Student: The target is a DNA-binding helix-turn-helix protein: MHVRKFFKFVYHTINAVTFGGASMTEAELIIDRLYSLMRERNLTVNRLATLANITPSSLSSLIYRKSVPRVDMLHALCSALGITVHDFFDFPPYNEVEK

The starting design is an 80-residue minibinder: SSPGERAMLRLLIRISRILIRILRAIIARLERREEALRGYTPPASHRRQRREFLRALREHKATVAQLEKYIREARAELAQ

Structure prediction before any mutation:
Amino acid sequence: MHVRKFFKFVYHTINAVTFGGASMTEAELIIDRLYSLMRERNLTVNRLATLANITPSSLSSLIYRKSVPRVDMLHALCSALGITVHDFFDFPPYNEVEK
Amino acid sequence: SSPGERAMLRLLIRISRILIRILRAIIARLERREEALRGYTPPASHRRQRREFLRALREHKATVAQLEKYIREARAELAQ
């Protein structure tokens, strides 16, 4: 058994997880929430863009460039999802006050 | 294996299981993004970001697979 190899791999993995995935940007949080809501509804990018009356390119630009959507785009997406903007942000950290 | 090595293997198994949980949560998040993009062809200007995204997903999956392999090997040694 290669106990030293196992130890080194675990040590390297801890470092990779710590530096590579420590915190999410605002854009990443919003994009993950959007994907979660799309998955619940079995929606694709093309279908959601159609429902929101925006181009698929506008939506993919948000996703691939990891940009924060403007409030008007967010409102259109929420309307297409059948929820309010308030409901969209009902997840941490947006639904709590930091101590 | 020595008593010290067996204690180290048990510790590494525990740490590895925590790491696998974290990595699987990251993988699930990334896979939700990829599933939502099914049937959409990204423009040329976004292809680099998509390649980097898919590479990161593959690397996380490979890391999980390697940790699982080490856990199996360590458990086999501890059973002796």

Where do they meet?

Tutor: Both binder helices cover a hydrophobic stretch of the target that includes Phe6, Phe9, Val10 and Val17. The end of the first binder helix and the following loop reach a more polar area around target Asp32, Tyr35 and Tyr64. All structures and outcomes here are computed, with no experimental check.

Student: If we introduce L9V and I15M in the first helix, should we expect improvement?

Tutor: No, expect no meaningful change. Binder Val9 keeps target Val3 but loses leucine's reach to Met1 and Phe6. Binder Met15 covers target Val10 and Ile14, as isoleucine does. The starting design remains the current lead.

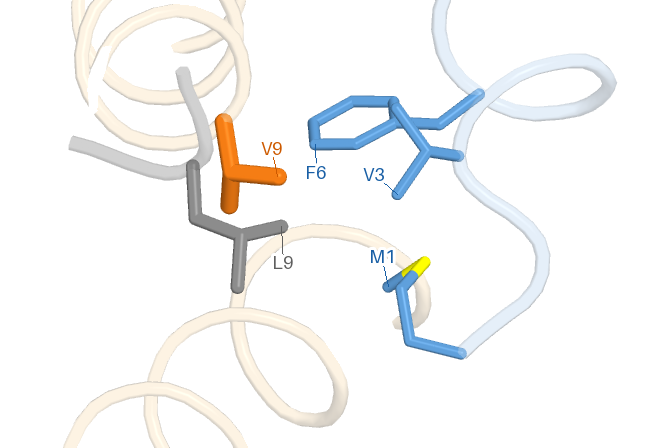
L9V near target Met1, Val3 and Phe6, with the old side chain gray, the new one orange and target residues blue. Each close-up shows one of several predicted models, with close polar atoms joined by dashes; the text goes by what most predictions agree on, which may be fewer bonds.

Student: Is Q66M, in the second helix, a predicted downgrade?

Tutor: No, essentially a lateral move, so it is not kept. Either side chain rests against target Phe9, and extra hydrophobicity brings no evident gain.

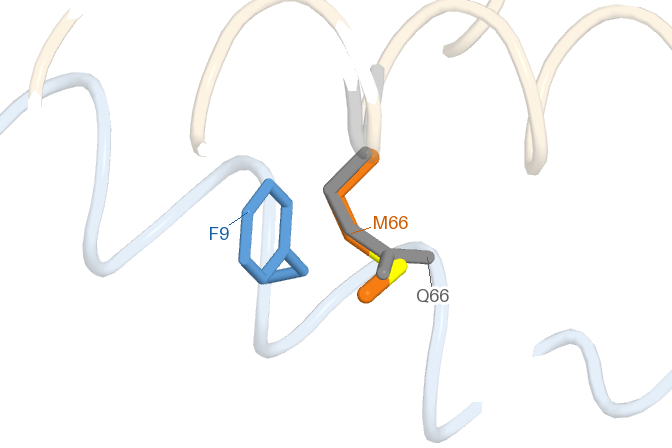
Q66M beside target Phe9.

Student: Is the variant with I26R in the first helix and H46Y in the loop predicted to bind worse?

Tutor: No, better, and it becomes the current lead. Binder Ile26 has no steady contact, whereas the longer arginine hydrogen-bonds to the backbone of target Val17 and Gly21. Binder Tyr46 keeps histidine's contact with target Tyr64 and trades Ser61 for a hydrogen bond to Arg65. Either substitution could be responsible.

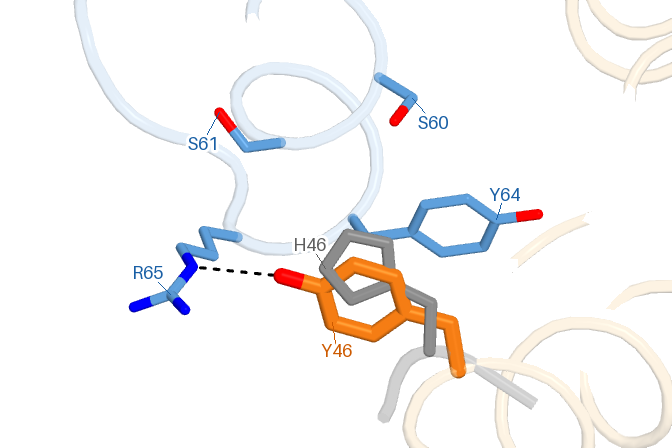
H46Y among target Ser60, Ser61, Tyr64 and Arg65.

Student: How would you rate R32E, P42F and Y70M together for predicted affinity?

Tutor: Negative, most likely, so we drop them. Glutamate at binder position 32 loses arginine's salt bridge to target Asp32 and hydrogen bond to Ser36, plausibly because two acids repel. Binder Phe42 loses proline's contact with target Tyr64, and binder Met70 loses tyrosine's with target Met1. The blame cannot be divided.

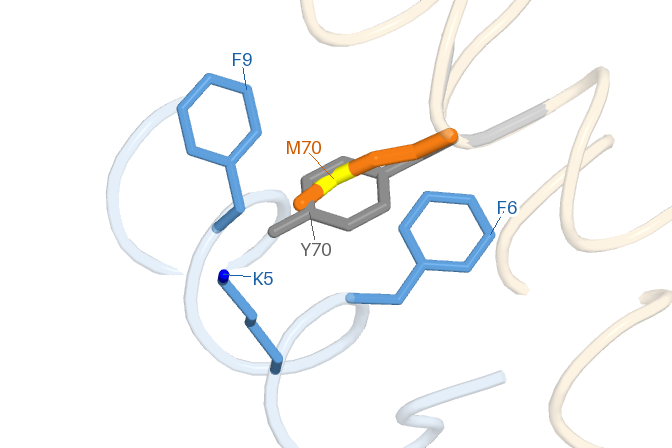
Y70M near target Lys5, Phe6 and Phe9, with the old binder laid onto the new pose.

Student: Is predicted binding better after Y46S and L67A, or not?

Tutor: It's worse, and the current lead stays. Binder Ser46 only grazes target Tyr64 and loses the hydrogen bond to Arg65. Binder Ala67 still meets target Phe9, but with less surface than leucine offers. Either truncation may cost packing.

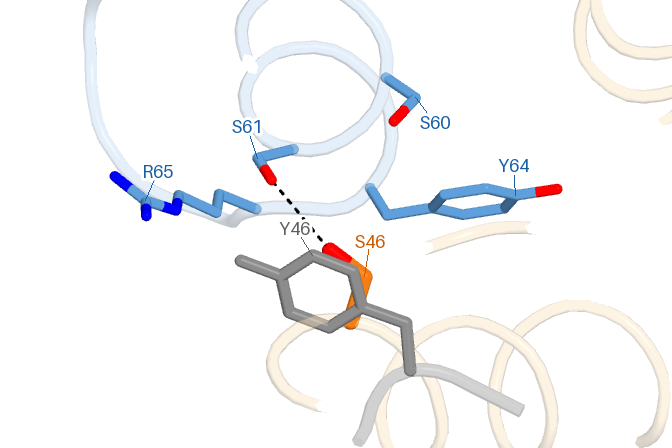
Y46S with target Ser60, Ser61, Tyr64 and Arg65.

Student: Is the variant with S16R and Q49M, one in each helix, predicted to bind more strongly?

Tutor: No, it appears far weaker and is discarded. In the current lead, binder Ser16 lies close to target Phe6 and Val10, and binder Gln49 hydrogen-bonds to the backbone of target Tyr64. The variant has no reliable pose, so its contacts cannot explain the decline.

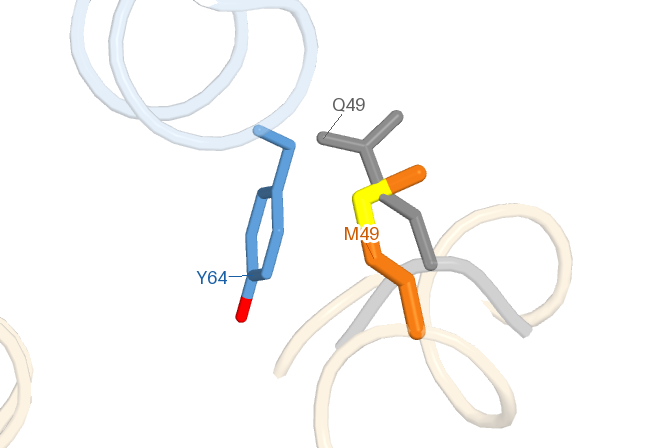
Q49M and target Tyr64.

Student: Should we expect Y46D with Y70F to improve the binder?

Tutor: No, expect a decline, so neither is kept. Binder Asp46 gains a salt bridge to target Arg65 and a hydrogen bond to Ser61, but gives up Tyr64. Binder Phe70 retains target Lys5, Phe6 and Phe9 while losing Met1. Charge pairing may be a poor substitute for ring packing, though both substitutions are suspects.

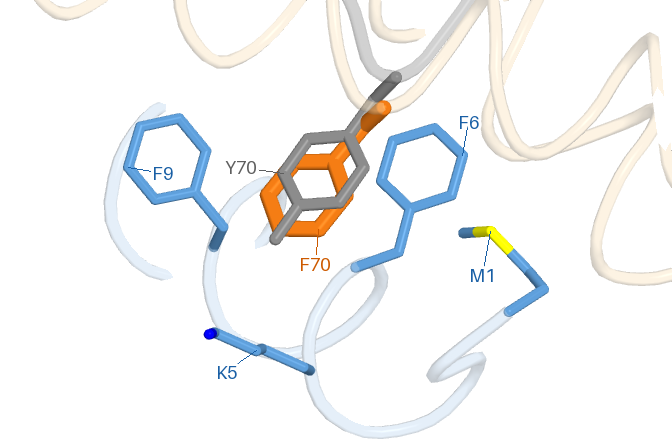
Y70F near target Met1, Lys5, Phe6 and Phe9.

Student: Should R50Q, in the second helix, count as a predicted downgrade?

Tutor: No, an upgrade, and it joins the current lead. Binder Arg50 hardly reaches target Tyr64, while glutamine hydrogen-bonds to it. As this is the only substitution, a shorter, neutral amide seems to suit the spot.

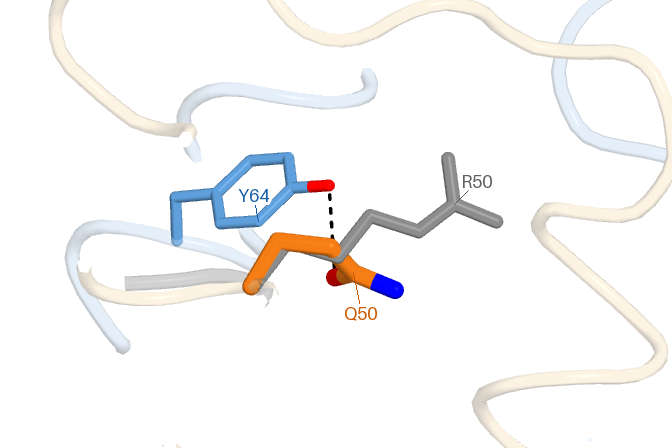
R50Q beside target Tyr64.

Student: Is the S16R and Q49V variant modelled as a worse binder?

Tutor: Yes, far worse, and we leave it. Binder Val49 touches target Tyr64 without glutamine's hydrogen bond. Binder Arg16 only brushes target Phe6, and binder Leu9 loses target Met1, Val3 and Phe6. A bulky charge may disrupt that hydrophobic patch, but S16R is not isolated.

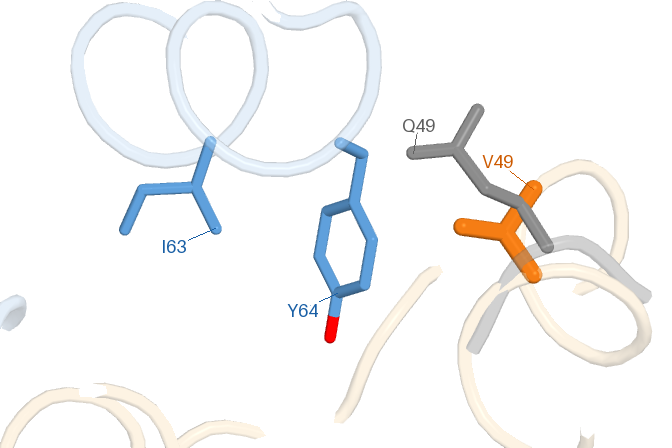
Q49V near target Ile63 and Tyr64.

Student: Rate L37E, late in the first helix, for predicted affinity.

Tutor: Null, most likely, so leucine stays. Binder Leu37 lies against target Ile63 and Tyr64. Glutamate gives up Ile63 but hydrogen-bonds to Tyr64, apparently an even exchange.

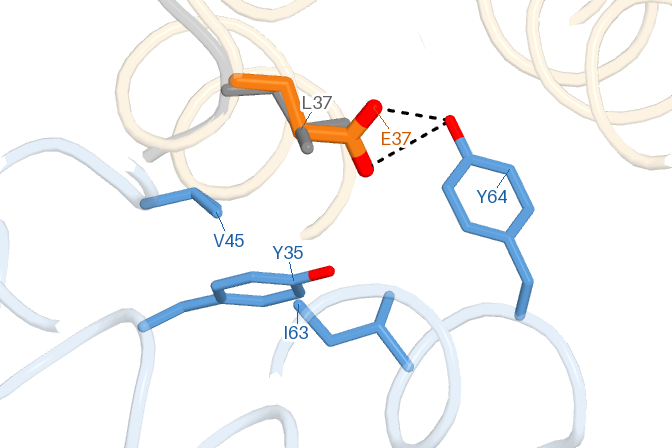
L37E among target Tyr35, Val45, Ile63 and Tyr64.

Student: Is predicted binding better after A44R in the loop, with Q49E?

Tutor: Not better; about unchanged, and neither is adopted. Binder position 44 makes no lasting contact either way. Binder Glu49 loses the hydrogen bond to the backbone of target Tyr64, which suggests that bond is dispensable and casts more suspicion on S16R.

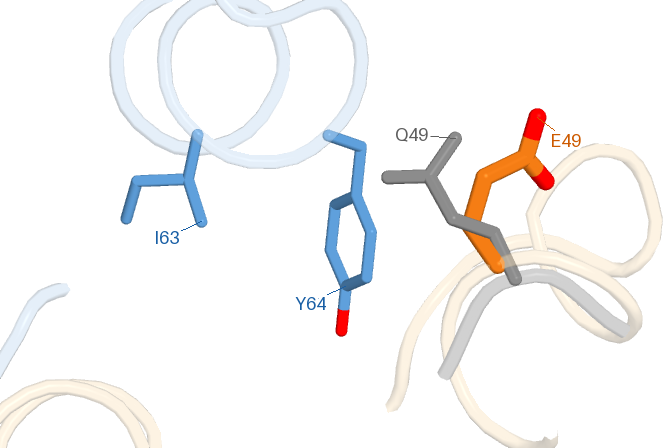
Q49E near target Ile63 and Tyr64.

Student: Is L37E combined with A44R predicted to bind more strongly?

Tutor: No, it appears comparable, so the current lead stands. Binder Glu37 again loses target Ile63, this time hydrogen-bonding to Tyr35 and Tyr64, while binder Arg44 stays unengaged. Extra hydrogen bonds need not bring a net gain, perhaps because polar groups must shed water to form them.

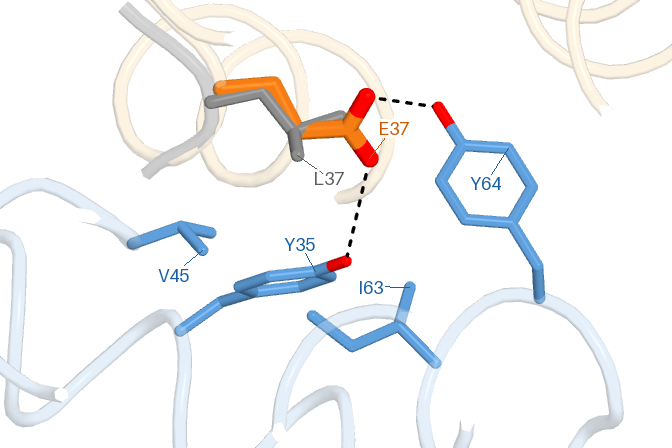
L37E with target Tyr35, Val45, Ile63 and Tyr64.

Student: If we introduce G39I in the loop, should we expect improvement?

Tutor: No, expect a large decline, so glycine stays. The backbone of binder Gly39 hydrogen-bonds to target Asn46. Isoleucine touches target Pro56 and Ser60 instead, and binder Ala36 loses its backbone bond to target Val45. A branched side chain probably prevents the close approach that glycine allows.

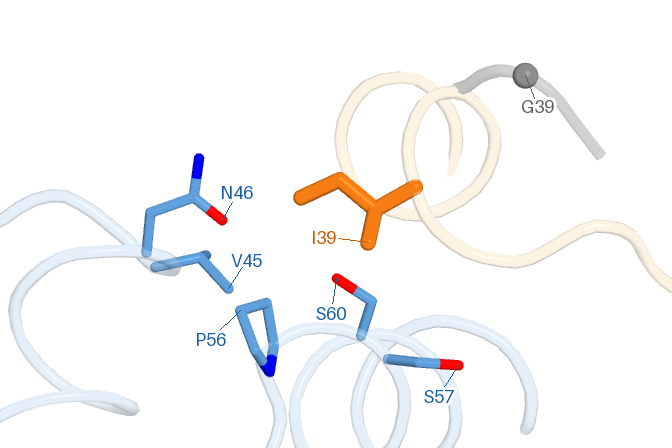
G39I near target Val45, Asn46, Pro56, Ser57 and Ser60, with the old binder laid onto the new pose.

Student: Are R26Q, R38E and Q49L together a predicted downgrade?

Tutor: Yes, a large one, and none is kept. Binder Gln26 loses arginine's hold on target Val17, the loop's Glu38 retains little of arginine's contact with target Thr44, and binder Leu49 meets target Tyr64 without hydrogen-bonding. Since that last bond seems dispensable, the lost arginines are likelier causes.

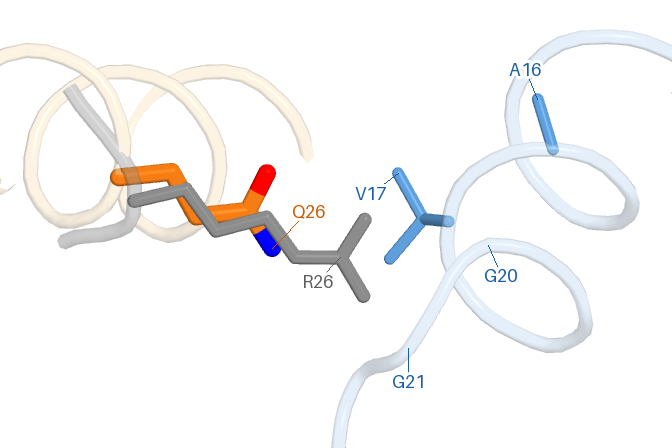
R26Q near target Ala16, Val17, Gly20 and Gly21.

Student: Is the variant with I18P in the first helix, plus Q50N, predicted to bind worse?

Tutor: No, better, and it becomes the current lead. Binder Asn50 preserves glutamine's hydrogen bond to target Tyr64. Binder position 18 stays off the target, while binder Glu5 and Met8 gain contact with target Val3. Proline can bend a helix, but the contacts do not settle why this pair helps.

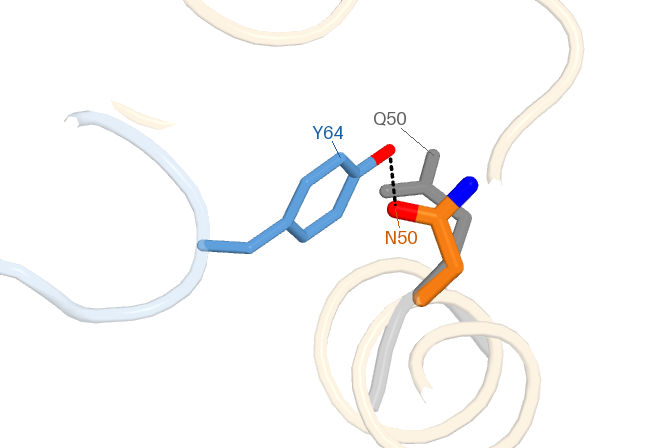
Q50N beside target Tyr64.

Student: How do A36M and R38P rate for predicted affinity?

Tutor: Strongly negative, most likely, so both are dropped. Binder Ala36 nestles against target Tyr35 and Met38, with its backbone bonded to Val45. Methionine reaches Ile63 but loses Met38 and that bond. Binder Pro38 loses arginine's faint contact with target Thr44. Added bulk or a stiffened loop could spoil the fit.

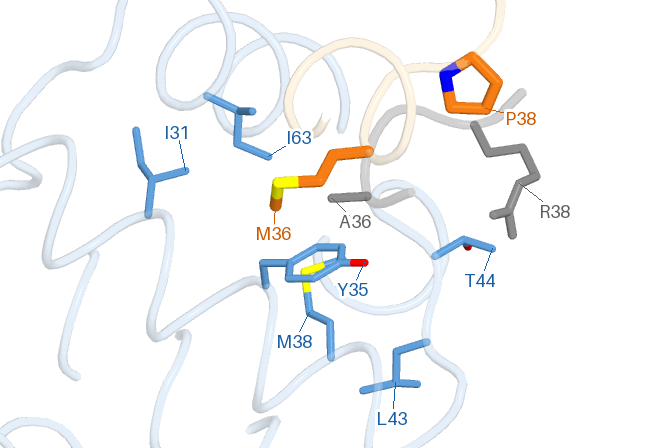
A36M and R38P near target Ile31, Tyr35, Met38, Leu43, Thr44 and Ile63.

Student: Is predicted binding better after the helix substitutions E5L, R33K and E77K?

Tutor: Better, yes, and all enter the current lead. Binder Leu5 meets target Val3 as glutamate does, but is a more natural hydrophobic partner. Binder Lys33 keeps arginine's contact with target Tyr35, and binder Lys77 loses glutamate's slight contact with target Met1. Binder Tyr46 also gains packing against target Ser61 and Arg65. No single substitution can be credited.

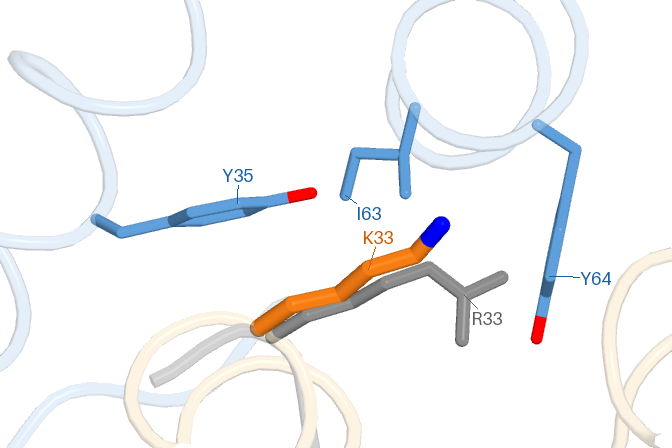
R33K near target Tyr35, Ile63 and Tyr64.

Student: Is R26P with Y46F predicted to bind more strongly?

Tutor: No, it appears weaker, and the current lead holds. Binder Phe46 matches tyrosine's contacts with target Ser61, Tyr64 and Arg65. Binder Pro26 loses arginine's bonds to the backbone of target Val17 and Gly21 and may distort the helix, making it the likelier cause.

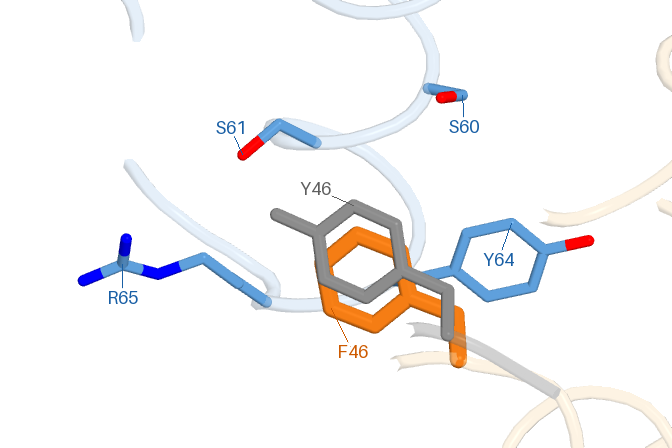
Y46F among target Ser60, Ser61, Tyr64 and Arg65.

Student: Should we expect K33W with N50F to improve the binder?

Tutor: No, expect a large decline, so neither is kept. Binder Trp33 leaves target Tyr35 for Glu28, Ile31 and Ile63. Binder Phe50 touches target Tyr64 but cannot make asparagine's hydrogen bond. Binder Gly39 also loses its bond to target Asn46, so the larger rings may displace the loop.

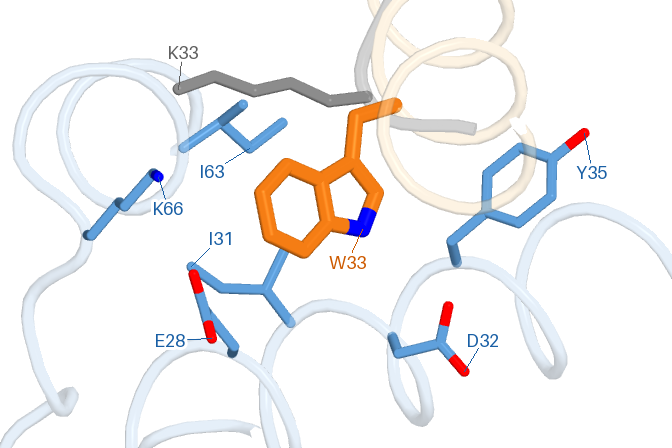
K33W near target Glu28, Ile31, Asp32, Tyr35, Ile63 and Lys66.

Student: Which design is best overall?

Tutor: The one carrying E5L, I18P, I26R, R33K, H46Y, R50N and E77K, predicted to be far better than the start, with a confidently modelled interface: SSPGLRAMLRLLIRISRPLIRILRARIARLERKEEALRGYTPPASYRRQNREFLRALREHKATVAQLEKYIREARAKLAQ

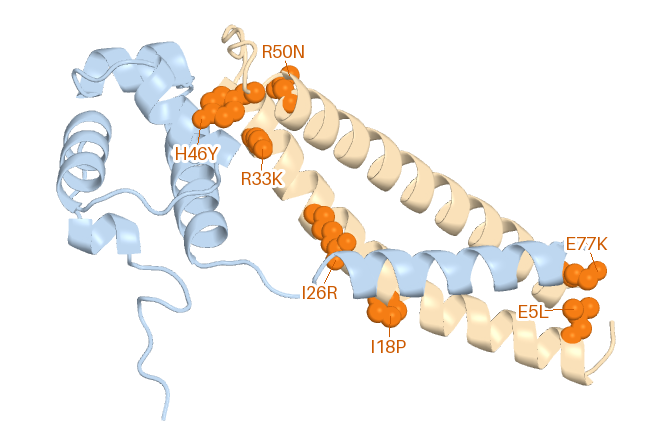
The final complex, with the target pale blue, the binder pale orange and side chains that differ from the start as orange spheres.

Student: What does this target want from a binder?

Tutor: The predictions favor hydrophobic cover for the target's stretch from Val3 to Val17, supplied by binder Leu5, Leu9, Leu12, Ile15, Leu19, Ile22 and Leu23, with Leu67 and Tyr70 over target Phe9. They favor binder Arg26 reaching the backbone of target Val17 and Gly21, and binder Arg32 pairing with target Asp32.

Around the loop, they favor small binder residues, Ala36 and Gly39, whose backbones bond to target Val45 and Asn46, with binder Tyr40 against target Pro56 and Ser60. Target Tyr64 appears best served by a ring at binder position 46 and an amide at 50.

They disfavor replacing Gly39 with a bulky residue. Less certainly, since these come in combinations, they argue against arginine at binder position 16, bulk at 36, large rings at 33 and 50, and removing binder Arg26 or Arg32.